User: I'm studying a 69-residue minibinder against the NAD-dependent epimerase/dehydratase domain-containing protein of Mycobacterium kansasii. Here are the two chains.
Target sequence: MNRRAVVTGGAGFLGSHLVDALVLDSWQVVVVDDLSTGSPLNLTKHLGQTYFEMMVTNVCSDWTVAGPVDLILNFACAASPRST
Starting binder: SAAEDAEVERLLRLLRPRWENLGGVPTLIIDFEAKPEDIAGVSPRVAEMFAARVMEMIRRSEAENRAAQ

In silico complex, binder last:
């Protein structure tokens, strides 16, 4: 039952509440955030837990996540980084 | 409260969460046109309520996928 979601912009105010809700519903969560407007303080309770990973990188770049991904929530990417 | 409900509806119209069929992974697009001032007055409770509405979209999609098996 280890559904796995990637949340871009998940360190933001609204995004972190979505991360919280996913965790409460037993999702594994990977946050991708460049922390330009987000803060790791919004995710403090999840840091270091086995269900949670945070990748600090450009949210609109070509990021990769190890293992299966069952859901992507694209919360922060306004640009089109996968195309030039 | 009614004010909080109205704020959640405003956020849903502003951010327009919607499904996309991208590369075989279900992708929920949340439109990021909002400026910090558009969100600055949003309380933690309203943010939690908005997250719950998005979470219901996700659970509904999962239930529909199960029914289609």
């Amino acid at each position: 039952m280890n559904r796995r979601a990637v949340v871009t912009g998940g360190a933001g105010f609204l995004g972190s509440h979505l991360v919280d809700a996913l965790v409460l519903d037993s999702w594994q969560v990977v946050v991708v955030d460049d922390l330009s407007t987000g803060s790791p303080l919004n995710l403090t309770k999840h840091l270091g837990q086995t269900y949670f990973e945070m990748m600090v990188t450009n949210v609109c770049s070509d990021w990769t996540v190890a293992g299966p991904v069952d859901l992507i929530l694209n919360f922060a990417c306004a640009a089109s980084p996968r195309s030039t | 409260s009614a004010a909080e409900d109205a704020e959640v509806e405003r956020l849903l119209r502003l951010l327009r969460p919607r499904w996309e069929n991208l590369g075989g992974v279900p992708t929920l697009i949340i439109d990021f046109e909002a400026k910090p001032e558009d969100i600055a007055g949003v309380s933690p409770r309203v943010a939690e309520m908005f997250a719950a509405r998005v979470m219901e979209m996700i659970r509904r999609s999962e239930a529909e996928n199960r029914a289609a098996q």
How does the starting design sit?

Advisor: It makes two main contacts. Strand 2 of the binder runs along the target's strand, with backbone H-bonds from P26, L28 and I30 to the target's I72 and N74. Helix 2 lies against a target helix: A47 and A51 meet F13 and H17, V54 meets L18, and M55 meets A21, L22 and D25. At the charged edge, R59 pairs with the target's D25 and E62 with its R3, though E62 also sits near D25, a like charge. None of these proteins has been made or tested here; the structures and the binding effects are all computed predictions.

User: Start with the mutant L15K, E48R, F50M. Is it a tighter or a looser binder than the best design so far, the starting one?

Advisor: Neither; predicted affinity matches, so the starting design stays. On strand 1, L15 only grazes the target's L14, and K15 loses even that. On helix 2, R48 settles against H17, which E48 merely brushes, while M50 keeps a light touch on L14 but not on F75. These are all marginal contacts, which probably explains the small effect.

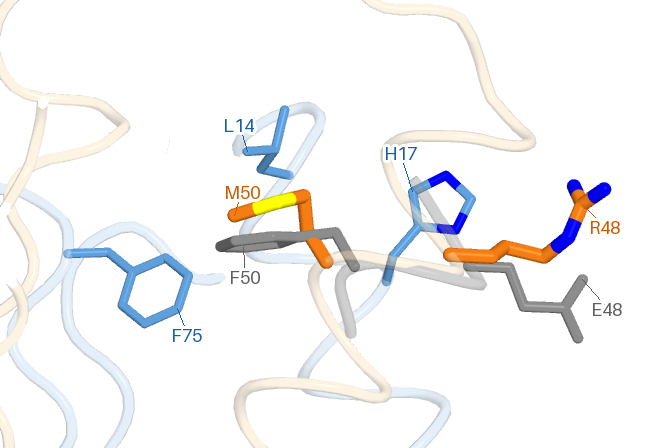
F50M and E48R near the target's L14, H17 and F75, with old side chains in gray, new ones in orange and target residues in blue. Throughout, dashed lines are the polar contacts of just the one model drawn; the text counts only contacts that most of the models share.

User: Next, V25M on strand 2 with A47Y and A51Q on helix 2. Claim: this mutant and the best design so far bind about equally. True or false?

Advisor: True, about equally, by prediction; the starting design remains the reference. M25 gives up V69, L71 and I72 for the target's P68. Y47 trades H17 for L14 and keeps F13, while Q51 keeps H17 and adds L18. The pose shifts too: P26 loses its backbone H-bond, but the side chain of T27 gains one to the backbone of V69. The new contacts plausibly offset the lost ones.

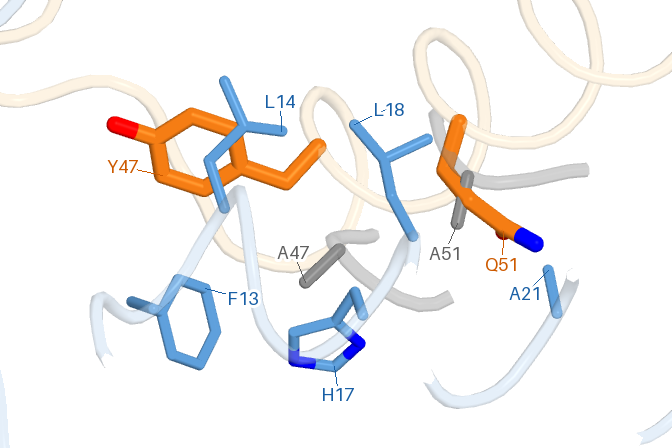
A51Q and A47Y beside the target's F13, L14, H17, L18 and A21.

User: Now I29Y, V42W and A51F, which puts three aromatics on strand 2, a loop and helix 2. How well does this one bind?

Advisor: Probably less well than before, so it is set aside. Y29 still rests on the target's N74. W42 leaves F13 for L14, and F51 reaches L14, H17, L18 and F75, where A51 meets only H17. Meanwhile the neighbors A47 and V54 lose F13 and L18. The added bulk may crowd them, though the prediction can't say which substitution is to blame.

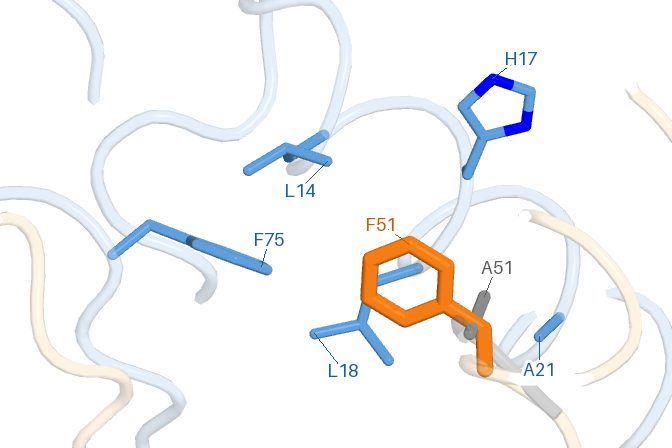
A51F among the target's L14, H17, L18, A21 and F75.

User: Briefly: V25T, I29A and A47M, and binding?

Advisor: No effect is predicted, and the starting design is kept. T25 loses all steady contact with the target, and A29 gives up N74 for a faint touch on I72. M47 holds F13 and H17 and adds L14. The pose shifts again, with T27 bonding to the backbone of V69. The larger nonpolar side chain at 47 may help make up for the trimming on strand 2.

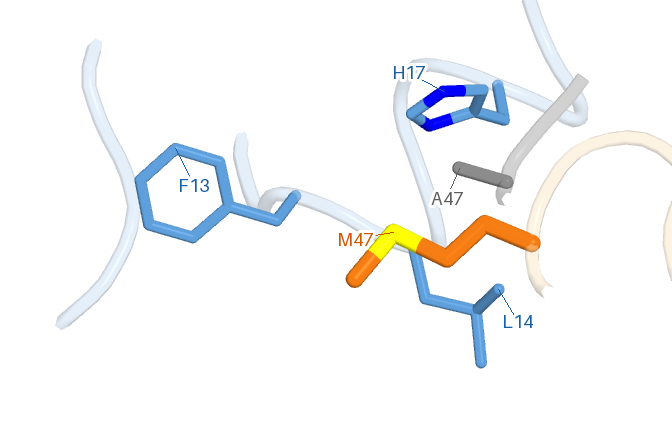
A47M against the target's F13, L14 and H17.

User: Take three strand 2 substitutions, P26T, L28N and F32Y. Which describes the mutant better, a stronger binder than the best design so far or a weaker one?

Advisor: Neither; it is predicted to bind equivalently, and the starting design still leads. T26 loses the backbone H-bond to I72. N28 keeps two backbone H-bonds, now to the target's D70 and I72 instead of I72 and N74. Y32 swaps A76 and A78 for L14 and F75, and its backbone bonds to N74. Tyrosine is still aromatic, which likely suits those nonpolar neighbors.

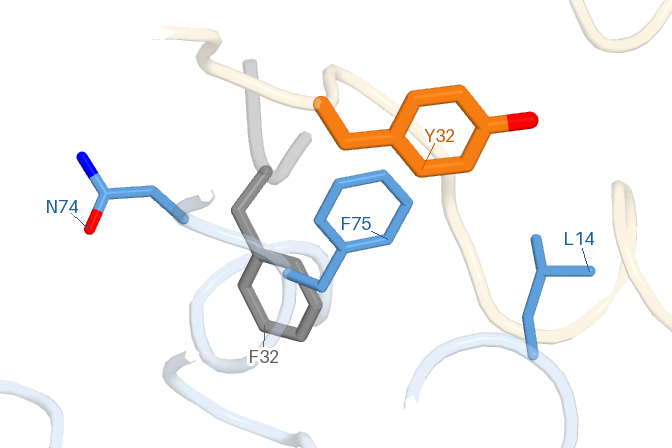
F32Y near the target's L14, N74 and F75, with the old binder laid onto the new pose.

User: What about P26W, L28T and A47F? Tighter or looser?

Advisor: Neither; modelled affinity is level, and nothing is carried forward. W26 loses P26's backbone bond and only skims the target's D70. T28 makes backbone H-bonds to D70 and I72, and F47 keeps F13 but exchanges H17 for L14. Since backbone bonds don't depend directly on the side chain, position 28 can plausibly accept a polar residue.

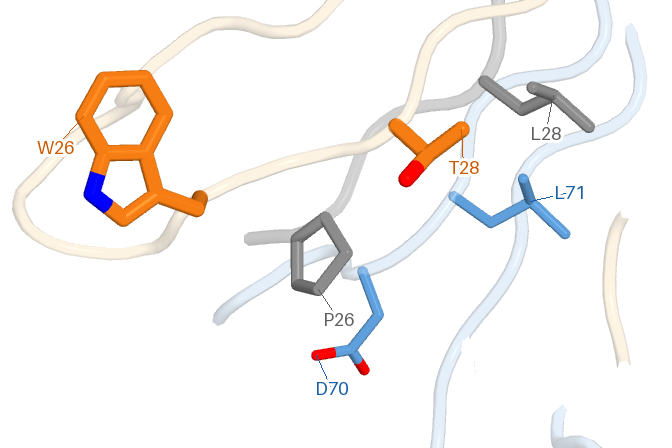
L28T and P26W near the target's D70 and L71, with the old binder laid onto the new pose.

User: Then L15N, V42E and P44S. Claim: this mutant binds about as well as the best design so far. True or false?

Advisor: False; it is predicted to bind worse, and the starting design stays. N15 loses L15's slight touch on the target's L14. E42 still lies against F13, and S44, at the start of helix 2, brushes F13 and H17 just as P44 does. A charged side chain is probably a poorer partner for F13 than valine, but N15 may contribute as well.

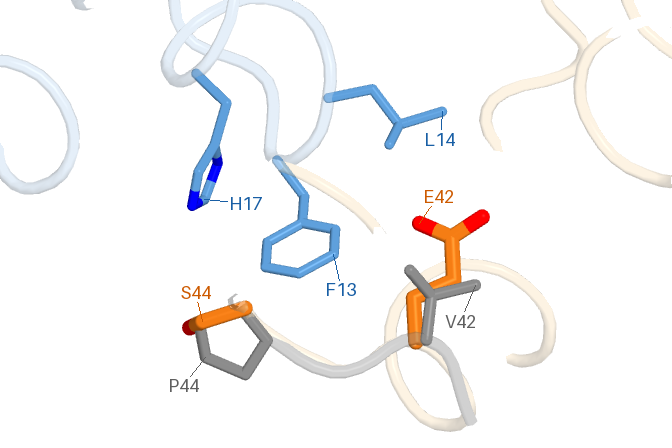
V42E and P44S by the target's F13, L14 and H17.

User: Now D5E on helix 1, P26S on strand 2 and K35R in a loop. How well does this mutant bind?

Advisor: Probably better than before, so all three substitutions are carried forward in a new best design. Positions 5 and 35 touch nothing on the target, before or after. S26 gives up the backbone H-bond to I72 and barely meets D70. The pose shifts, and T27 now bonds to the backbone of V69 and rests on D70, while W19 and V25 lose L71. Similar shifts accompany the level mutants above, so the contacts alone don't explain the gain.

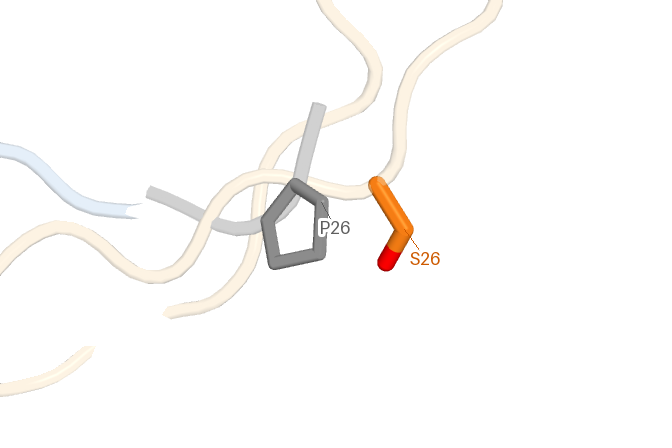
P26S with the old binder laid onto the new pose; no target residue is close enough to be drawn.

User: From that new best, briefly: F32V, M55K and R59N, and binding?

Advisor: The prediction is that they impair it, so the best design so far is unchanged. In it, F32 lies on the target's L14 and F75; V32 keeps F75 and the backbone H-bond to N74 but loses L14. On helix 2, K55 loses L22, and N59 swaps the salt bridge with D25 for an H-bond to R3. Losing that charge pair likely costs something, but the three changes can't be separated.

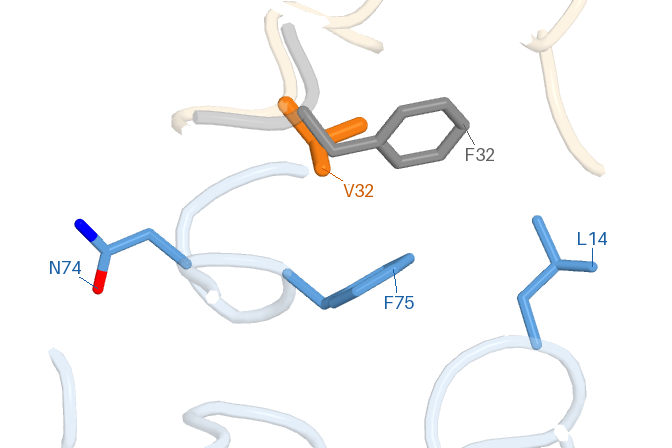
F32V near the target's L14, N74 and F75.

User: And L15E, R35Q and E62S: a stronger binder than the best design so far, or a weaker one?

Advisor: A weaker one, by prediction, and it is dropped. L15 rests on the target's F75 in the current best, while E15 hardly reaches it. Q35 gains a contact with R82. At the end of helix 2, S62 loses both the salt bridge with R3 and the packing on W27. An uncharged serine can't replace that attraction to R3, a likely part of the loss.

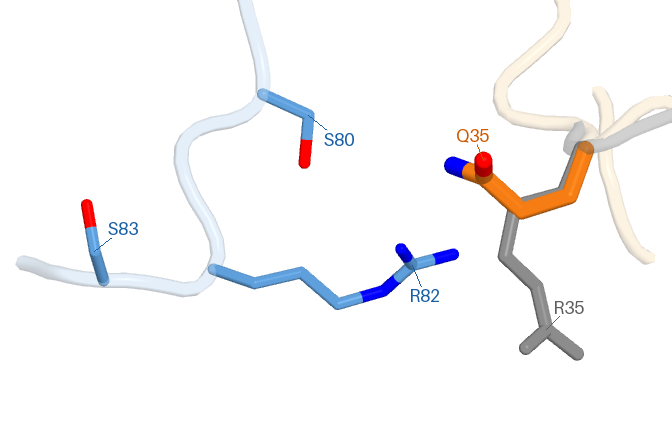
R35Q near the target's S80, R82 and S83.

User: Try R35K, I39V and P44E. Tighter or looser?

Advisor: Neither; the computed affinity matches, and the best design so far holds. K35 just grazes the target's A78. V39, in the loop before helix 2, stays on L14 as I39 does. E44 stays on F13 and adds an H-bond to H17. Valine is a close nonpolar stand-in for isoleucine, which fits the small effect.

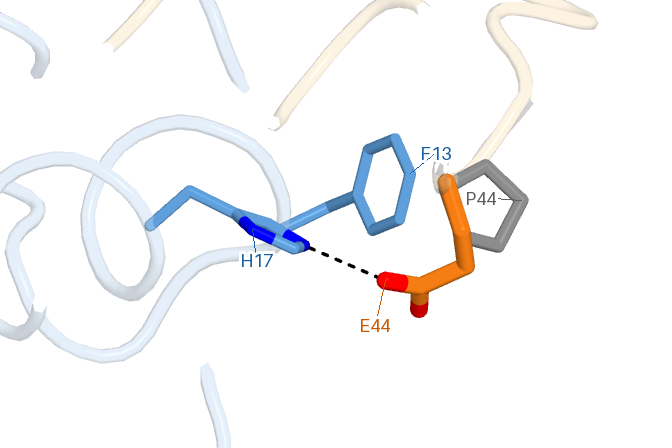
P44E beside the target's F13 and H17.

User: Keep R35K and P44E, but pair them with V42I instead. Claim: the two designs bind about equally. True or false?

Advisor: True, about equally, as predicted, so the reference doesn't move. I42 lies on the target's F13 just as V42 does, K35 touches nothing, and E44 again adds its H-bond to H17. One branched nonpolar side chain probably serves about as well as another against F13.

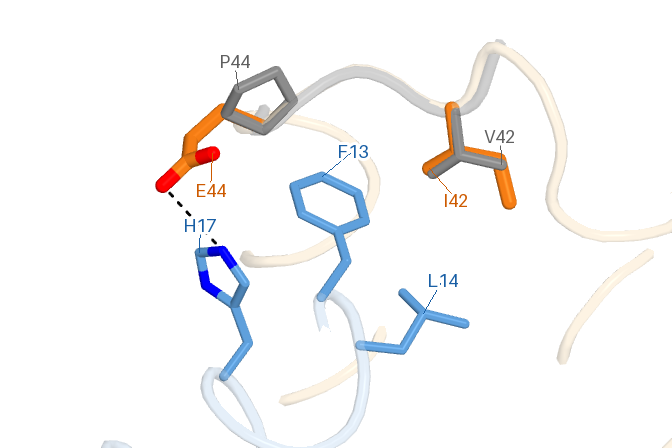
P44E and V42I near the target's F13, L14 and H17.

User: Next, A3R on helix 1, I39V in the loop and P44T on helix 2. How well does this one bind?

Advisor: Probably better than before, and all three join the best design so far. Yet R3 of the binder touches nothing on the target, V39 keeps its place on L14, and T44 only skims F13 and H17, where P44 rests on F13. The contacts don't account for the gain, and no single substitution can be credited.

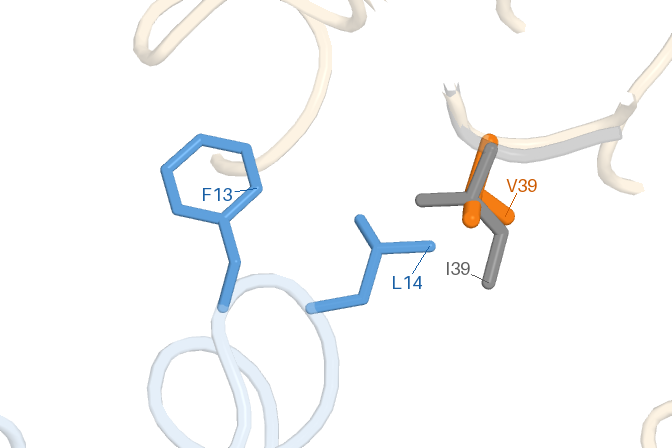
I39V near the target's F13 and L14.

User: With those in place, briefly: F32Q, E48K and V54N, and binding?

Advisor: Badly impaired, according to the prediction, so it goes no further. Q32 leaves the target's L14 and F75, loses its backbone H-bond to N74, and only brushes A78, S80 and P81. K48 gains H17, and N54 stays on L18. The pose shifts, costing T27 its contacts with V69 and D70. Polar glutamine is probably a poor replacement for phenylalanine among nonpolar neighbors, though V54N may also contribute.

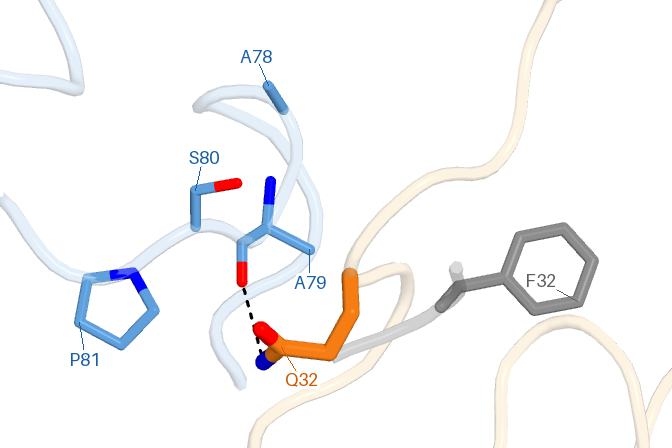
F32Q near the target's A78, A79, S80 and P81, with the old binder laid onto the new pose.

User: Now I29F and I30L on strand 2, plus A51H on helix 2. Stronger or weaker?

Advisor: A much weaker binder, by prediction, and the best design so far stands. Oddly, the contacts mostly survive: F29 stays on the target's I72, L30 keeps its backbone H-bonds and adds L71, and H51 still meets H17 and L18. Only A47's contact with H17 disappears. That doesn't explain so large a drop.

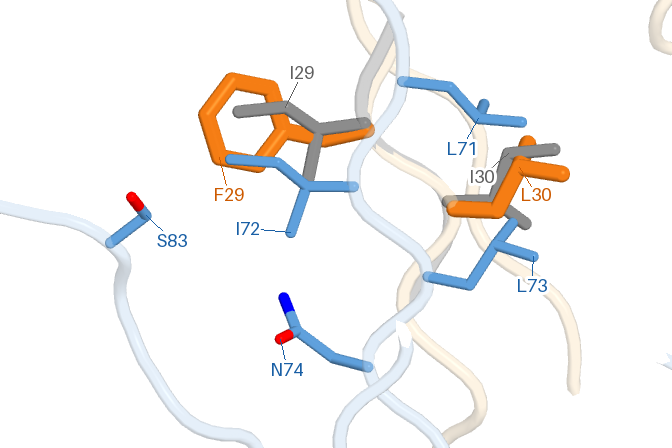
I30L and I29F near the target's L71, I72, L73, N74 and S83.

User: What of L22K, A47W and V54L? Tighter or looser?

Advisor: Looser, by prediction, so it isn't adopted. K22, on strand 1, loses a faint touch on the target's I72. W47 gains L14 but loses H17, and L54 adds F75 to L18. Around them, L15 loses F75, V39 loses L14 and V42 loses F13. Tryptophan's bulk may be displacing those neighbors, though L54 is larger too.

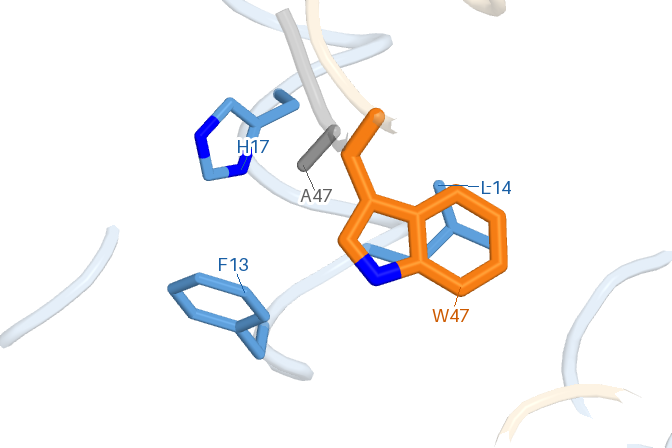
A47W against the target's F13, L14 and H17.

User: And V25F, I30Q and D31H, all on strand 2. Claim: the mutant and the best design so far bind about equally. True or false?

Advisor: False; the mutant is predicted to bind worse, and the best design so far is retained. F25 stays on the target's P68, Q30 keeps both backbone H-bonds and its contact with L73, and H31 keeps the H-bond to N74. Elsewhere V39 loses L14. Polar glutamine may suit L73 less well than isoleucine, but the contacts leave much unexplained.

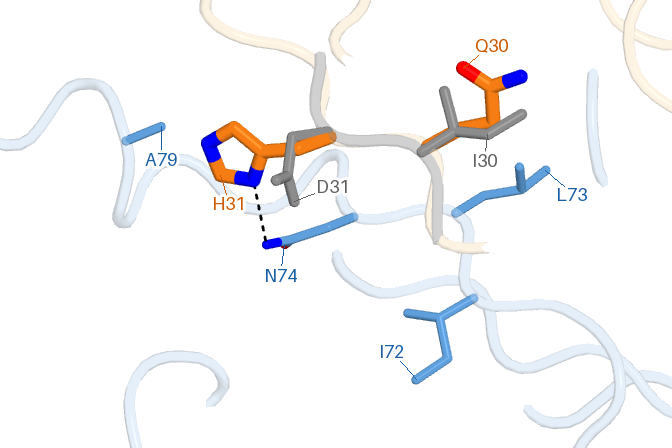
I30Q and D31H near the target's I72, L73, N74 and A79.

User: So which design is best overall, and how does it compare with the start?

Advisor: It is the one that adds A3R, I39V and P44T to D5E, P26S and K35R. It is predicted to bind far better than the starting design, with a confidently modelled interface.
Final binder: SAREEAEVERLLRLLRPRWENLGGVSTLIIDFEARPEDVAGVSTRVAEMFAARVMEMIRRSEAENRAAQ

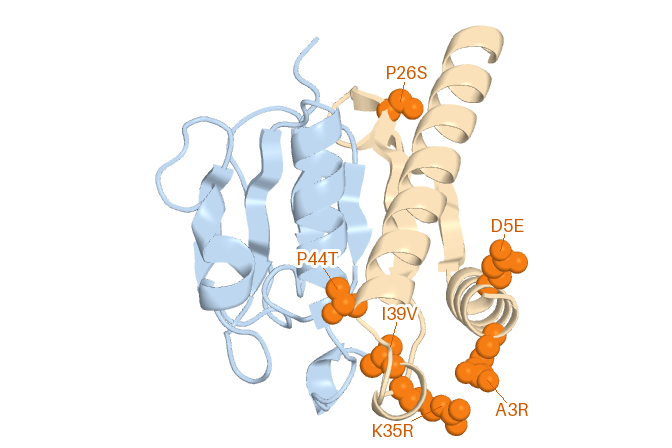
The whole final complex, with the target in pale blue, the binder in pale orange and the side chains that differ from the start as orange spheres.

User: What does this target want from a binder, then?

Advisor: The predictions favor a strand paired with the target's D70 to N74 and a helix set against its F13 to D25. On the strand, position 32 needs an aromatic: tyrosine holds level, while valine and especially glutamine appear in weaker mutants. Position 28 tolerates asparagine or threonine, as its backbone does the bonding. Isoleucine is the safer choice at 30, since leucine and glutamine both occur in losing combinations.

Facing F13 and L14, positions 39 and 42 favor branched nonpolar side chains; glutamate and tryptophan at 42 both come with losses. Position 47 accepts alanine, methionine, tyrosine or phenylalanine, but tryptophan coincides with lost neighboring contacts. At 51, alanine is the safe choice and glutamine is tolerated, while phenylalanine and histidine appear in weaker mutants.

At the charged edge, the predictions favor keeping R59 for the target's D25 and E62 for its R3. The things to avoid are polar side chains in place of F32, excess bulk along the helix and loss of those charge pairs. Because substitutions are always tested in threes, these are leanings rather than proofs, and both gains include changes that never touch the target.